Engineer: What stands out on this target, the bacterial large ribosomal subunit protein uL29, is a phenylalanine on a helix, with an arginine and a second phenylalanine close by. A nanobody is modelled against it.
Target sequence: MKARELQELRQGSSPQDLQEKVQDLKSELFNLRFQLATGQLENPMRIREVKKSIAQIKTILREKELRAFEQ
Starting nanobody sequence: DVQLVESGGGLVQPGGSLRLSCAYSGSVSFFELGDWYRQAPGKERELVAGIFSPSRDSADSTNYADSVKGRFTISRDSAKNTVYLQMNSLKPEDTAVYYCNADLTRGGRDYDYWGQGTQVTVSS

The predicted pose of the binder on its target:
């Protein structure tokens, strides 16, 4: 996920919206893994991109959680 | 930490059946993804079946490699943190070490949790 998209998520998305996005990405990753195994996956780099996006969004969720406890 | 324990492998004749189990333990109260892989001698490890649910309240999604569709069924008992692979109509080409896997992402890194493997041998 690109830096601008991540900044928009940090500023404009609730923790609930971010969690839903993580769930959607995980569902996509599940299907992509089987597409790769059957030779149907057109863009093998998509698996790496989705894994990275999940990790990035989880980092944002953790940042928001930590700030909530500090206040 | 997550531990995966596989069981149910063995020697079976062609056309026979086996049921593999993968029990998850440790600091996991719910897992979203369970996969079975297999590796035959001299071949690359291949994804066989997967089961995914994004939450405890969500229905499970399943998927299979083409080579096992209609013969293998993956299922989950979430109360026991156990994933099953029911293998019917076994063929000699199903002979392999079978591994269960949970693929987790923590802190921007992918962590793969693997069992020790269980041997399945299909032979006359």
């Amino acid at each position: 996920m690109k830096a601008r998209e991540l900044q928009e998520l940090r500023q404009g998305s609730s923790p609930q919206d971010l969690q839903e996005k993580v769930q959607d990405l995980k569902s996509e990753l599940f299907n992509l893994r089987f597409q790769l195994a059957t030779g149907q996956l057109e863009n093998p780099m998509r698996i790496r991109e989705v894994k990275k996006s999940i990790a990035q969004i989880k980092t944002i969720l953790r940042e928001k959680e930590l700030r909530a406890f500090e206040q | 930490d997550v531990q995966l324990v596989e069981s149910g492998g063995g020697l079976v004749q062609p056309g026979g059946s086996l049921r593999l189990s993968c029990a998850y333990s440790g600091s996991v109260s719910f897992f979203e993804l369970g996969d079975w892989y297999r590796q035959a001698p001299g071949k690359e490890r291949e994804l066989v079946a997967g089961i995914f649910s994004p939450s405890r309240d969500s229905a499970d999604s399943t998927n299979y490699a083409d080579s096992v569709k209609g013969r293998f069924t993956i299922s989950r008992d979430s109360a026991k943190n156990t994933v099953y692979l029911q293998m019917n109509s076994l063929k000699p080409e199903d002979t392999a070490v079978y591994y269960c896997n949970a693929d987790l992402t923590r802190g921007g890194r992918d962590y793969d949790y693997w069992g020790q493997g269980t041997q399945v041998t299909v032979s006359s």
That phenylalanine is the target's Phe30, and its neighbors are Arg33 and Phe34. What does the starting binder do there?

Analyst: Binder Leu33, Phe52 and Asn63 all pack against target Phe30. Binder Asp35 forms a salt bridge with target Arg33, Tyr37 hydrogen-bonds to that same arginine, and Leu47 lies against Arg33 and Phe34. Toward one edge, binder Glu32 pairs with target Lys26 and Pro54 rests on target Gln23. Structures and binding effects here are all computed, not measured; they are plausible, but remain predictions.

Engineer: The starting design is the first baseline. Take isoleucine in place of Gly50, a CDR2 residue that only grazes target Phe30 and Phe34.

Analyst: This change is predicted to be damaging, so the baseline stays. The variant's pose is too uncertain to read contacts from. A likely reason is size: glycine leaves room beside the two phenylalanines, and isoleucine may crowd it.

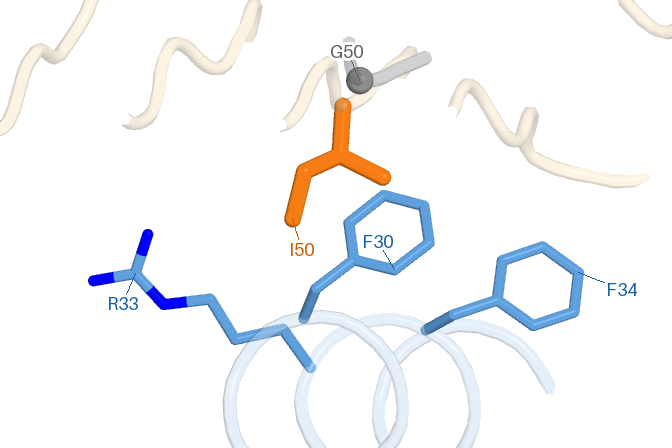
Isoleucine in place of binder Gly50, with the old residue gray, the new side chain orange and target Phe30, Arg33 and Phe34 blue. Throughout, dashed lines are the polar contacts of just the one model drawn; the text goes by what most predictions agree on, which may be fewer bonds.

Engineer: Next door in CDR2, Ile51 makes slight contact with target Phe30. What about glutamine in place of Ile51?

Analyst: Predicted affinity is lower, and the change is dropped. No reliable contacts can be read for the glutamine. Perhaps a polar side chain suits the greasy neighborhood of Phe30 less well than isoleucine does.

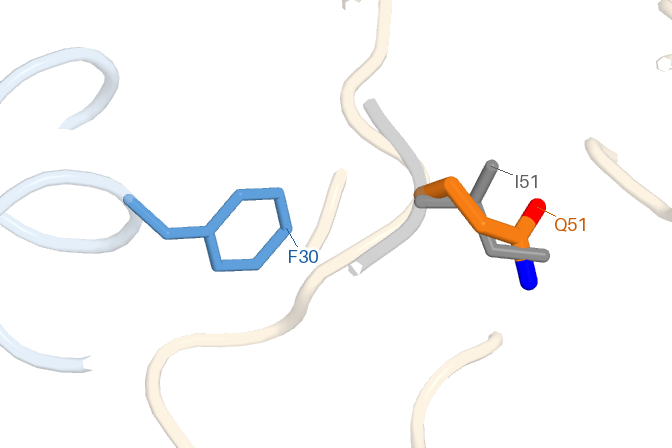
Glutamine in place of binder Ile51, laid onto the earlier design's pose, with target Phe30.

Engineer: Now valine in place of Phe52. This CDR2 ring packs on target Lys26, Ser27 and Phe30.

Analyst: That is expected to hurt, and the baseline is unchanged. The model doesn't place the variant with confidence. Valine is smaller and has no aromatic ring, so it probably covers less of the target's surface.

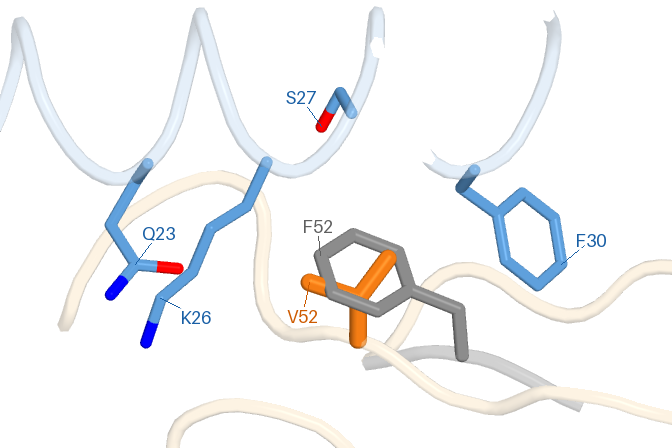
Valine in place of binder Phe52, with target Gln23, Lys26, Ser27 and Phe30.

Engineer: Moving to CDR3, consider serine in place of Gly108, which has no steady contact with the target.

Analyst: The change is computed to be favorable, and the variant becomes the baseline. Ser108 still has no steady contact of its own, though binder Leu104 now packs on target Lys26. The contacts don't really explain the gain.

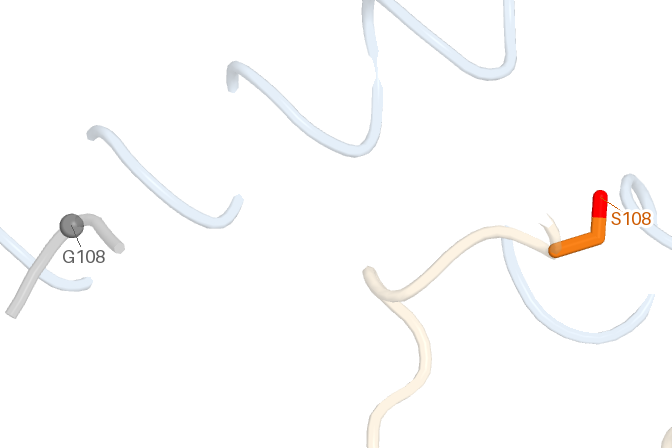
Serine in place of binder Gly108, with the old binder laid onto the new pose and no target residue close enough to be drawn.

Engineer: Three changes arrive together: phenylalanine in place of Asp35, aspartate in place of Pro54, and asparagine in place of Asp110. Asp35 has its salt bridge with target Arg33, Pro54 packs on target Gln23, and Asp110 has no steady contact.

Analyst: Together they are predicted to be advantageous, and all three are carried forward. The pose shifts. Phe35 packs on target Phe30, Arg33 and Phe34, while Asp54 hydrogen-bonds to target Gln23; Asn110 gains nothing steady. Elsewhere, binder Leu33 reaches target Lys26, Leu47 reaches Ala37, and Arg56 forms a salt bridge with Glu20, while Leu104 lets go of Lys26. An aromatic ring plausibly suits the two target phenylalanines better than a charged aspartate, but the three changes can't be credited separately.

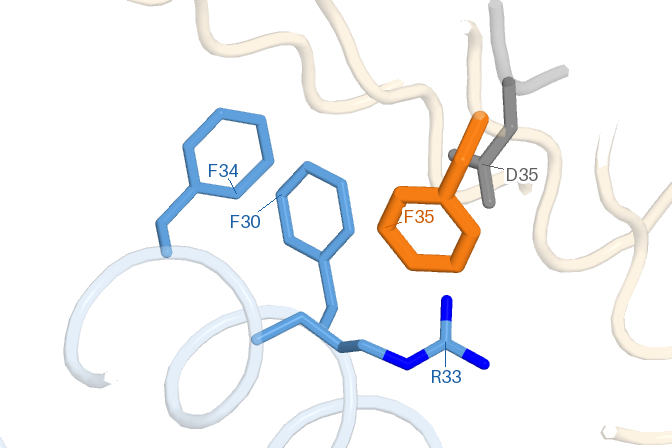
Phenylalanine in place of binder Asp35, with target Phe30, Arg33 and Phe34.

Engineer: On that new baseline, another trio: aspartate in place of Leu33, glycine in place of Phe52, and lysine in place of Leu104. Leu33 packs on target Lys26, Leu29 and Phe30, Phe52 on Lys26, Ser27 and Phe30, and Leu104 has no steady contact.

Analyst: Predicted affinity is far lower, so none is kept. The pose is too unsure to show new contacts. The probable cost is greasy surface: two hydrophobic side chains facing Phe30 give way to a charged one and to none at all. The share of each change is unknown.

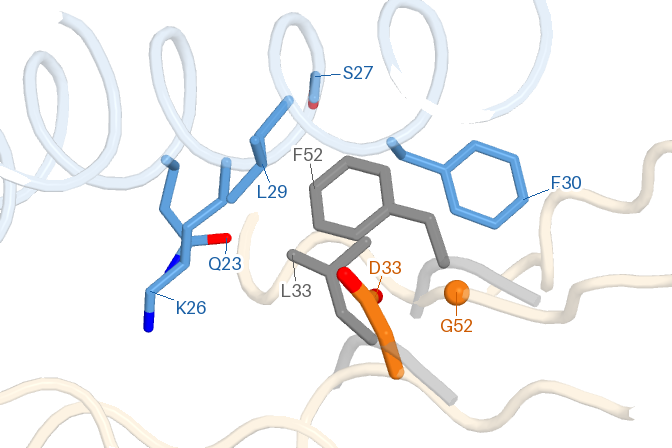
Glycine in place of binder Phe52 and aspartate in place of Leu33, with target Gln23, Lys26, Ser27, Leu29 and Phe30.

Engineer: Then phenylalanine in place of Gly50, proline in place of Gly107, and glycine in place of Tyr111. Gly50 brushes target Phe30 and Phe34, Gly107 brushes Lys58, and Tyr111 has no steady contact.

Analyst: The combination is computed to be strongly unfavorable, and the baseline holds. Again no dependable contacts emerge. Bulk at position 50 may be part of the problem, as it may be with isoleucine, but the other two changes could matter as much.

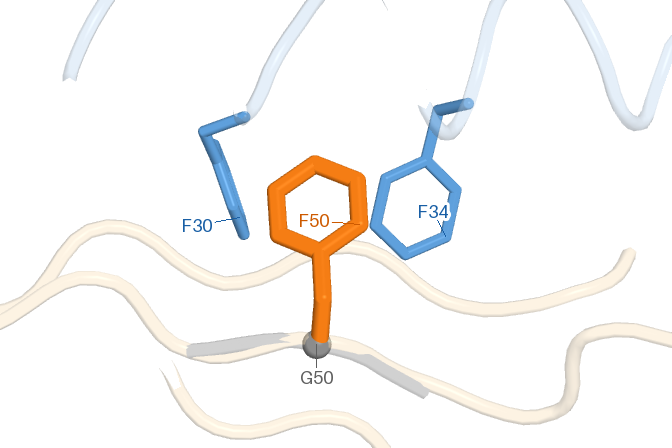
Phenylalanine in place of binder Gly50, laid onto the earlier design's pose, with target Phe30 and Phe34.

Engineer: What of proline in place of Leu33, tyrosine in place of Phe35, and histidine in place of Ser55? Leu33 and Phe35 both pack at target Phe30, and Ser55 lightly touches Gln23.

Analyst: As a set they are expected to hurt, and they are set aside. Tyr35 keeps all of Phe35's contacts, His55 packs on target Gln23, and binder Asp112 gains a salt bridge with Arg33. Against that, Pro33 only grazes Phe30, and binder Glu32 and Arg56 lose their polar links to target Gln23 and Glu20. The lost contacts may outweigh the new ones, though no single change can be blamed.

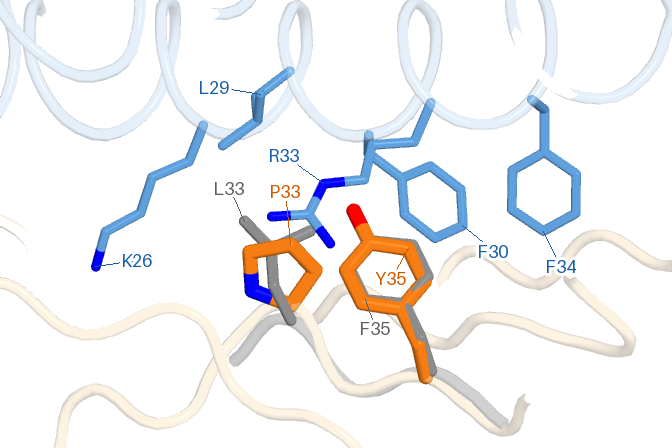
Tyrosine in place of binder Phe35 and proline in place of Leu33, with target Lys26, Leu29, Phe30, Arg33 and Phe34.

Engineer: Next come threonine in place of Gly50, leucine in place of Ile51, and lysine in place of Arg106. The first two residues sit lightly near target Phe30; Arg106 has no steady contact.

Analyst: The trio is predicted to be highly damaging, and the baseline remains. The modelled placement is too doubtful to interpret. Threonine is also larger than glycine, so crowding at position 50 is again possible, but unproven within a trio.

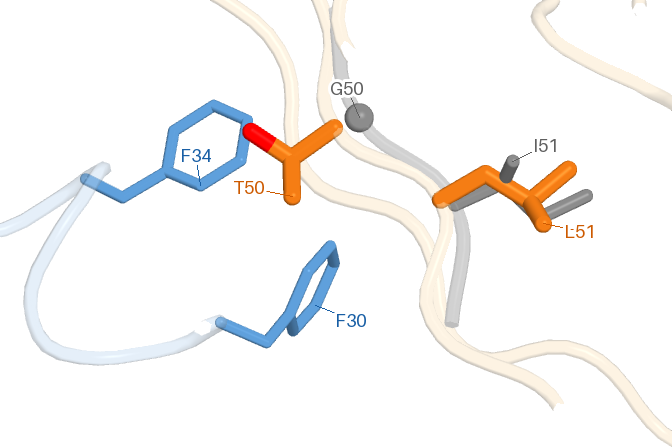
Threonine in place of binder Gly50 and leucine in place of Ile51, laid onto the earlier design's pose, with target Phe30 and Phe34.

Engineer: A single change in CDR3: glutamate in place of Thr105, whose backbone hydrogen-bonds to target Lys58.

Analyst: It is predicted to be tolerated, with affinity about level, so it isn't adopted. Glu105 forms salt bridges with target Lys26 and Lys58, and binder Ser108 packs on Thr59. Opposite charges fit here, yet they bring no computed gain.

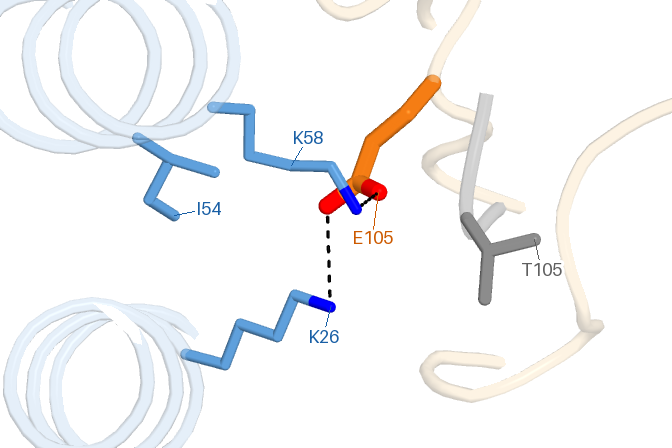
Glutamate in place of binder Thr105, with the old binder laid onto the new pose and target Lys26, Ile54 and Lys58.

Engineer: And phenylalanine in place of Asp54, the CDR2 residue hydrogen-bonded to target Gln23?

Analyst: Predicted affinity is lower, and Asp54 stays. Phe54 packs on Gln23 but cannot replace the side chain's hydrogen bond. Binder Glu32 also loses its hydrogen bond to Gln23, and Arg56 its salt bridge with Glu20. Polar Gln23 probably favors a polar partner.

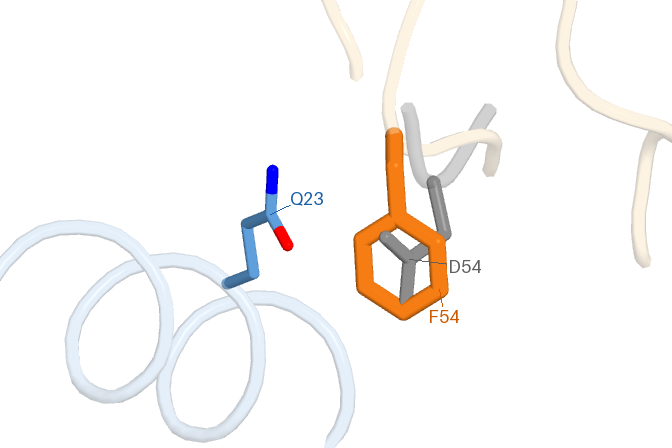
Phenylalanine in place of binder Asp54, with target Gln23.

Engineer: Arg56 in CDR2 pairs with target Glu20 and Asp24 and packs on Gln23. Try asparagine in place of Arg56.

Analyst: This is computed to be unfavorable, and the arginine is retained. Asn56 only skims Gln23. Being shorter and uncharged, it cannot form salt bridges with the two target acids, which likely accounts for the loss.

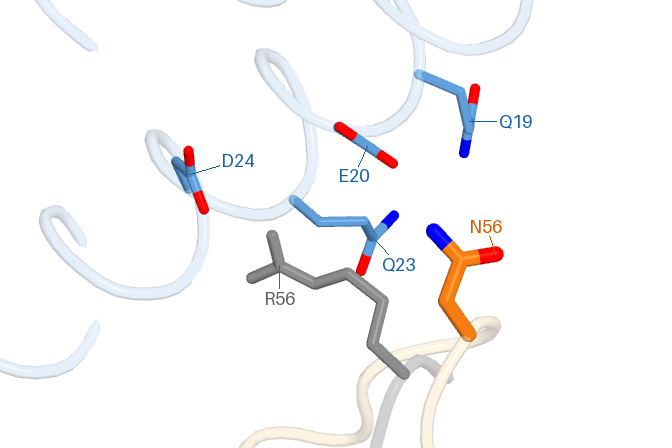
Asparagine in place of binder Arg56, with target Gln19, Glu20, Gln23 and Asp24.

Engineer: Now methionine in place of Gly34, a CDR1 position without steady target contact.

Analyst: The change is expected to help, and it joins the baseline. Met34 makes no steady contact either, so the interface offers no explanation. An effect within the binder itself is possible, but the contacts cannot show it.

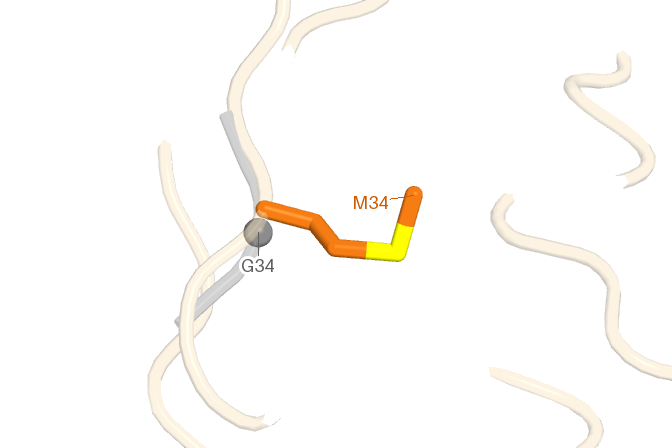
Methionine in place of binder Gly34, with no target residue close enough to be drawn.

Engineer: Also in CDR1, aspartate in place of Ser29, which has no steady contact.

Analyst: Little changes: the variant is predicted to be tolerated, and the baseline stays as it is. Asp29 has no steady contact, which fits a position away from the interface.

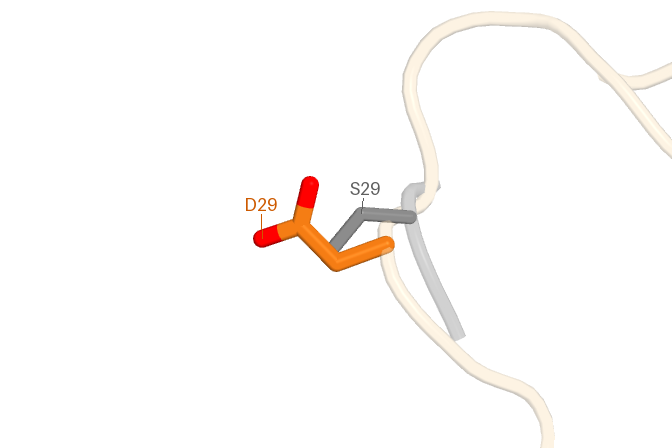
Aspartate in place of binder Ser29, with no target residue close enough to be drawn.

Engineer: Another set: leucine in place of Phe35, threonine in place of Ile51, and arginine in place of Asn110. Phe35 packs on target Phe30, Arg33 and Phe34, Ile51 grazes Phe30, and Asn110 now packs on Lys51 and hydrogen-bonds to its backbone.

Analyst: Predicted affinity drops far below the baseline, which stands. The pose shifts, Leu35 and Arg110 have no steady contact, and Thr51 still only grazes Phe30. Binder Glu32 loses its contacts with target Gln23 and Lys26, and Tyr37 its hydrogen bond to Arg33. Losing the ring at position 35 may contribute, but the set doesn't isolate it.

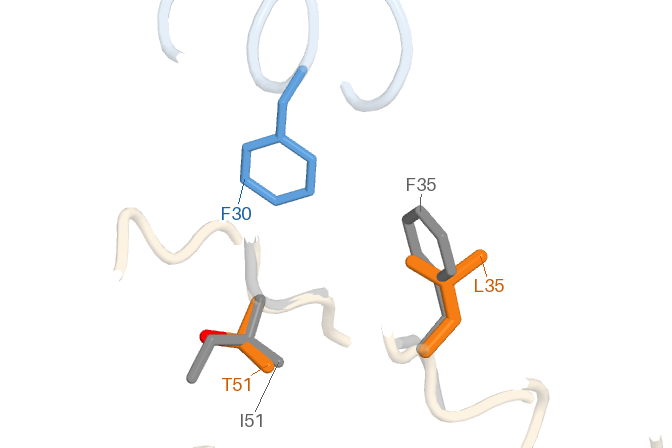
Leucine in place of binder Phe35 and threonine in place of Ile51, with the old binder laid onto the new pose and target Phe30.

Engineer: In CDR2, methionine in place of Phe52, glutamine in place of Asp54, and threonine in place of Arg56. These touch target Lys26, Ser27 and Phe30; Gln23; and Glu20, Gln23 and Asp24, respectively.

Analyst: Together they are predicted to be severely damaging, and none is carried on. Met52 keeps Ser27 and Phe30 but not Lys26, Gln54 packs on Gln23 without the hydrogen bond, and Thr56 touches nothing steadily. The missing positive charge at 56 is a likely contributor, as with asparagine there.

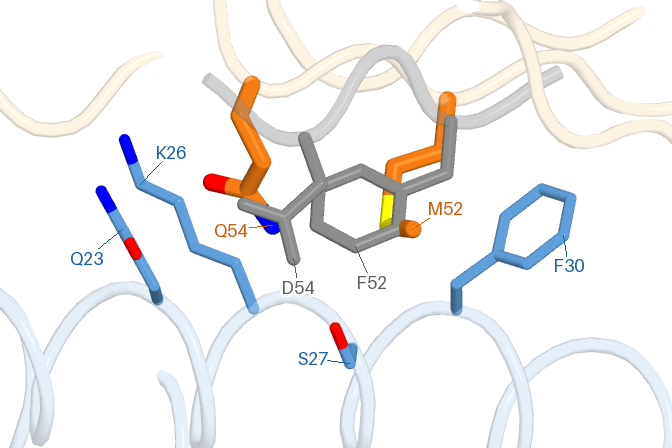
Methionine in place of binder Phe52 and glutamine in place of Asp54, with target Gln23, Lys26, Ser27 and Phe30.

Engineer: Position 56 alone again: proline in place of Arg56, with the same salt bridges to target Glu20 and Asp24 at stake.

Analyst: It is expected to hurt badly, and the baseline is kept. Pro56 has no steady contact, and binder Glu32 and Asp54 both lose their hydrogen bonds to target Gln23. Proline has no charge to offer the acids, which probably explains part of the drop.

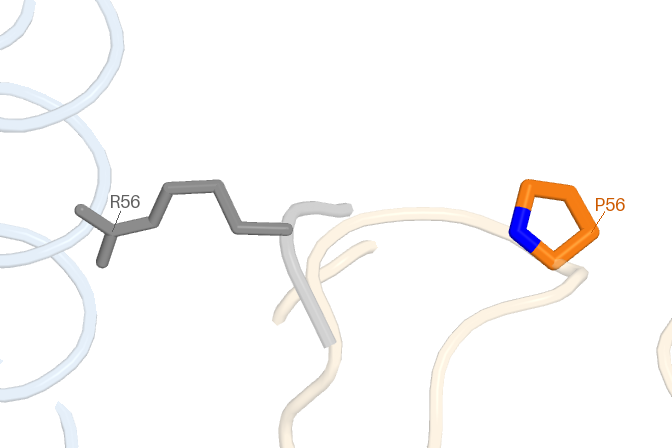
Proline in place of binder Arg56, with the old binder laid onto the new pose and no target residue close enough to be drawn.

Engineer: Then histidine in place of Phe52, leucine in place of Arg56, and tyrosine in place of Thr105. Besides the CDR2 contacts already described, Thr105 packs on target Ile54, Ala55 and Lys58, and its backbone hydrogen-bonds to Lys58.

Analyst: The trio is computed to be very unfavorable and goes no further. Tyr105 packs on target Lys26, Lys51, Ile54 and Lys58, but His52 loses Lys26 and Leu56 has no steady contact. Leucine is uncharged, so the lost salt bridges are again a plausible factor, though not an isolated one.

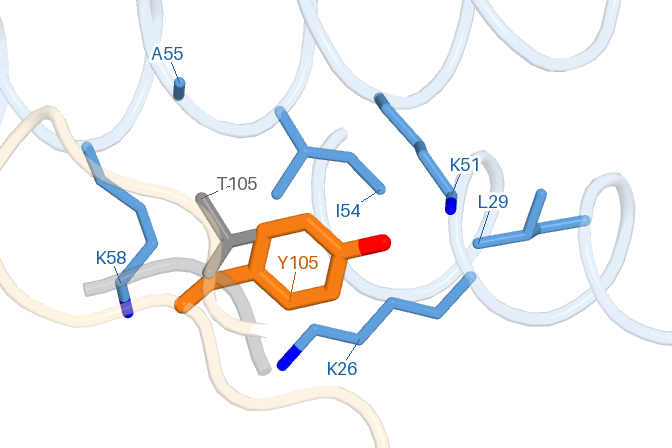
Tyrosine in place of binder Thr105, with target Lys26, Leu29, Lys51, Ile54, Ala55 and Lys58.

Engineer: And position 105 by itself, with tryptophan in place of Thr105?

Analyst: Predicted affinity is essentially unchanged, so threonine stays. Trp105 packs on target Lys26, Lys51, Ile54, Ala55 and Lys58, more surface than threonine covers. The added contact evidently brings no computed benefit; the contacts don't say why.

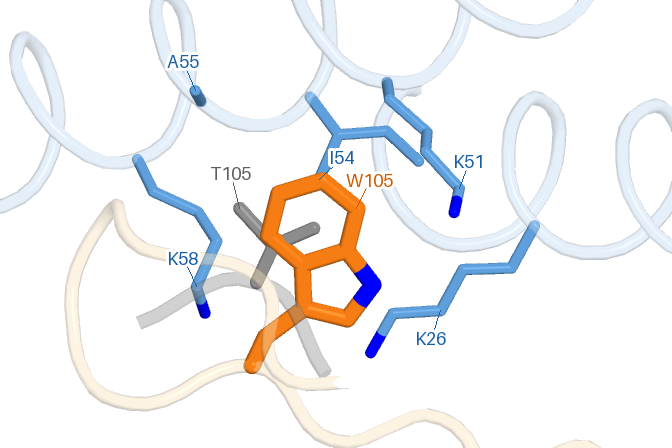
Tryptophan in place of binder Thr105, with target Lys26, Lys51, Ile54, Ala55 and Lys58.

Engineer: Which design is the overall best, then?

Analyst: The one with methionine at 34, phenylalanine at 35, aspartate at 54, serine at 108 and asparagine at 110. Its predicted affinity is far higher than the starting design's, and its modelled interface is moderately confident.
Final nanobody sequence: DVQLVESGGGLVQPGGSLRLSCAYSGSVSFFELMFWYRQAPGKERELVAGIFSDSRDSADSTNYADSVKGRFTISRDSAKNTVYLQMNSLKPEDTAVYYCNADLTRGSRNYDYWGQGTQVTVSS

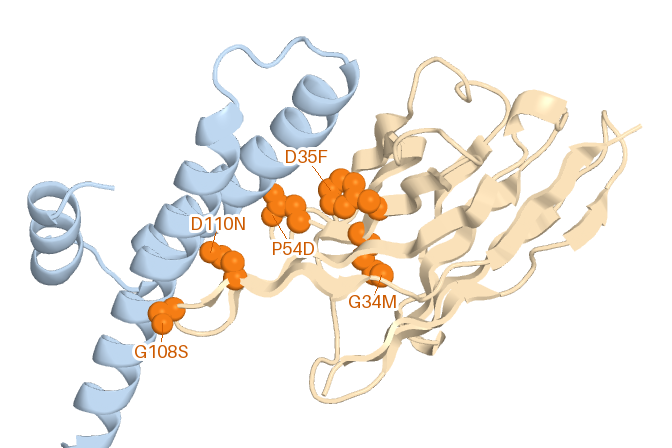
The whole final complex, with the target pale blue, the binder pale orange and the side chains that differ from the start shown as orange spheres.

Engineer: What does this target want from a binder?

Analyst: The predictions favor a greasy, largely aromatic center. Binder Leu33, Phe35 and Phe52 gather at target Phe30, with Phe35 also covering Arg33 and Phe34. Valine at 52 is predicted to hurt on its own; the evidence at 33 and 35 comes only from combined changes. Position 50 seems best left as glycine, since isoleucine alone is unfavorable and both larger sets with bulk there do worse. Isoleucine at 51 is also worth keeping.

Around that center, charge and polarity should match. Arg56 is the clearest case: asparagine and proline each hurt alone, consistent with a need for positive charge facing target Glu20 and Asp24. Asp54 suits target Gln23 better than phenylalanine does. Acidic binder residues Glu32 and Asp103 answer the target's basic ones, with Glu32 pairing with Lys26 and Asp103 with Arg33 and Lys51.

Position 105 is permissive, as glutamate and tryptophan both leave predicted affinity about level, so extra contact there is no promise of gain. Finally, Met34 and Ser108 are each predicted to help without touching the target steadily, a reminder that contacts alone don't account for everything.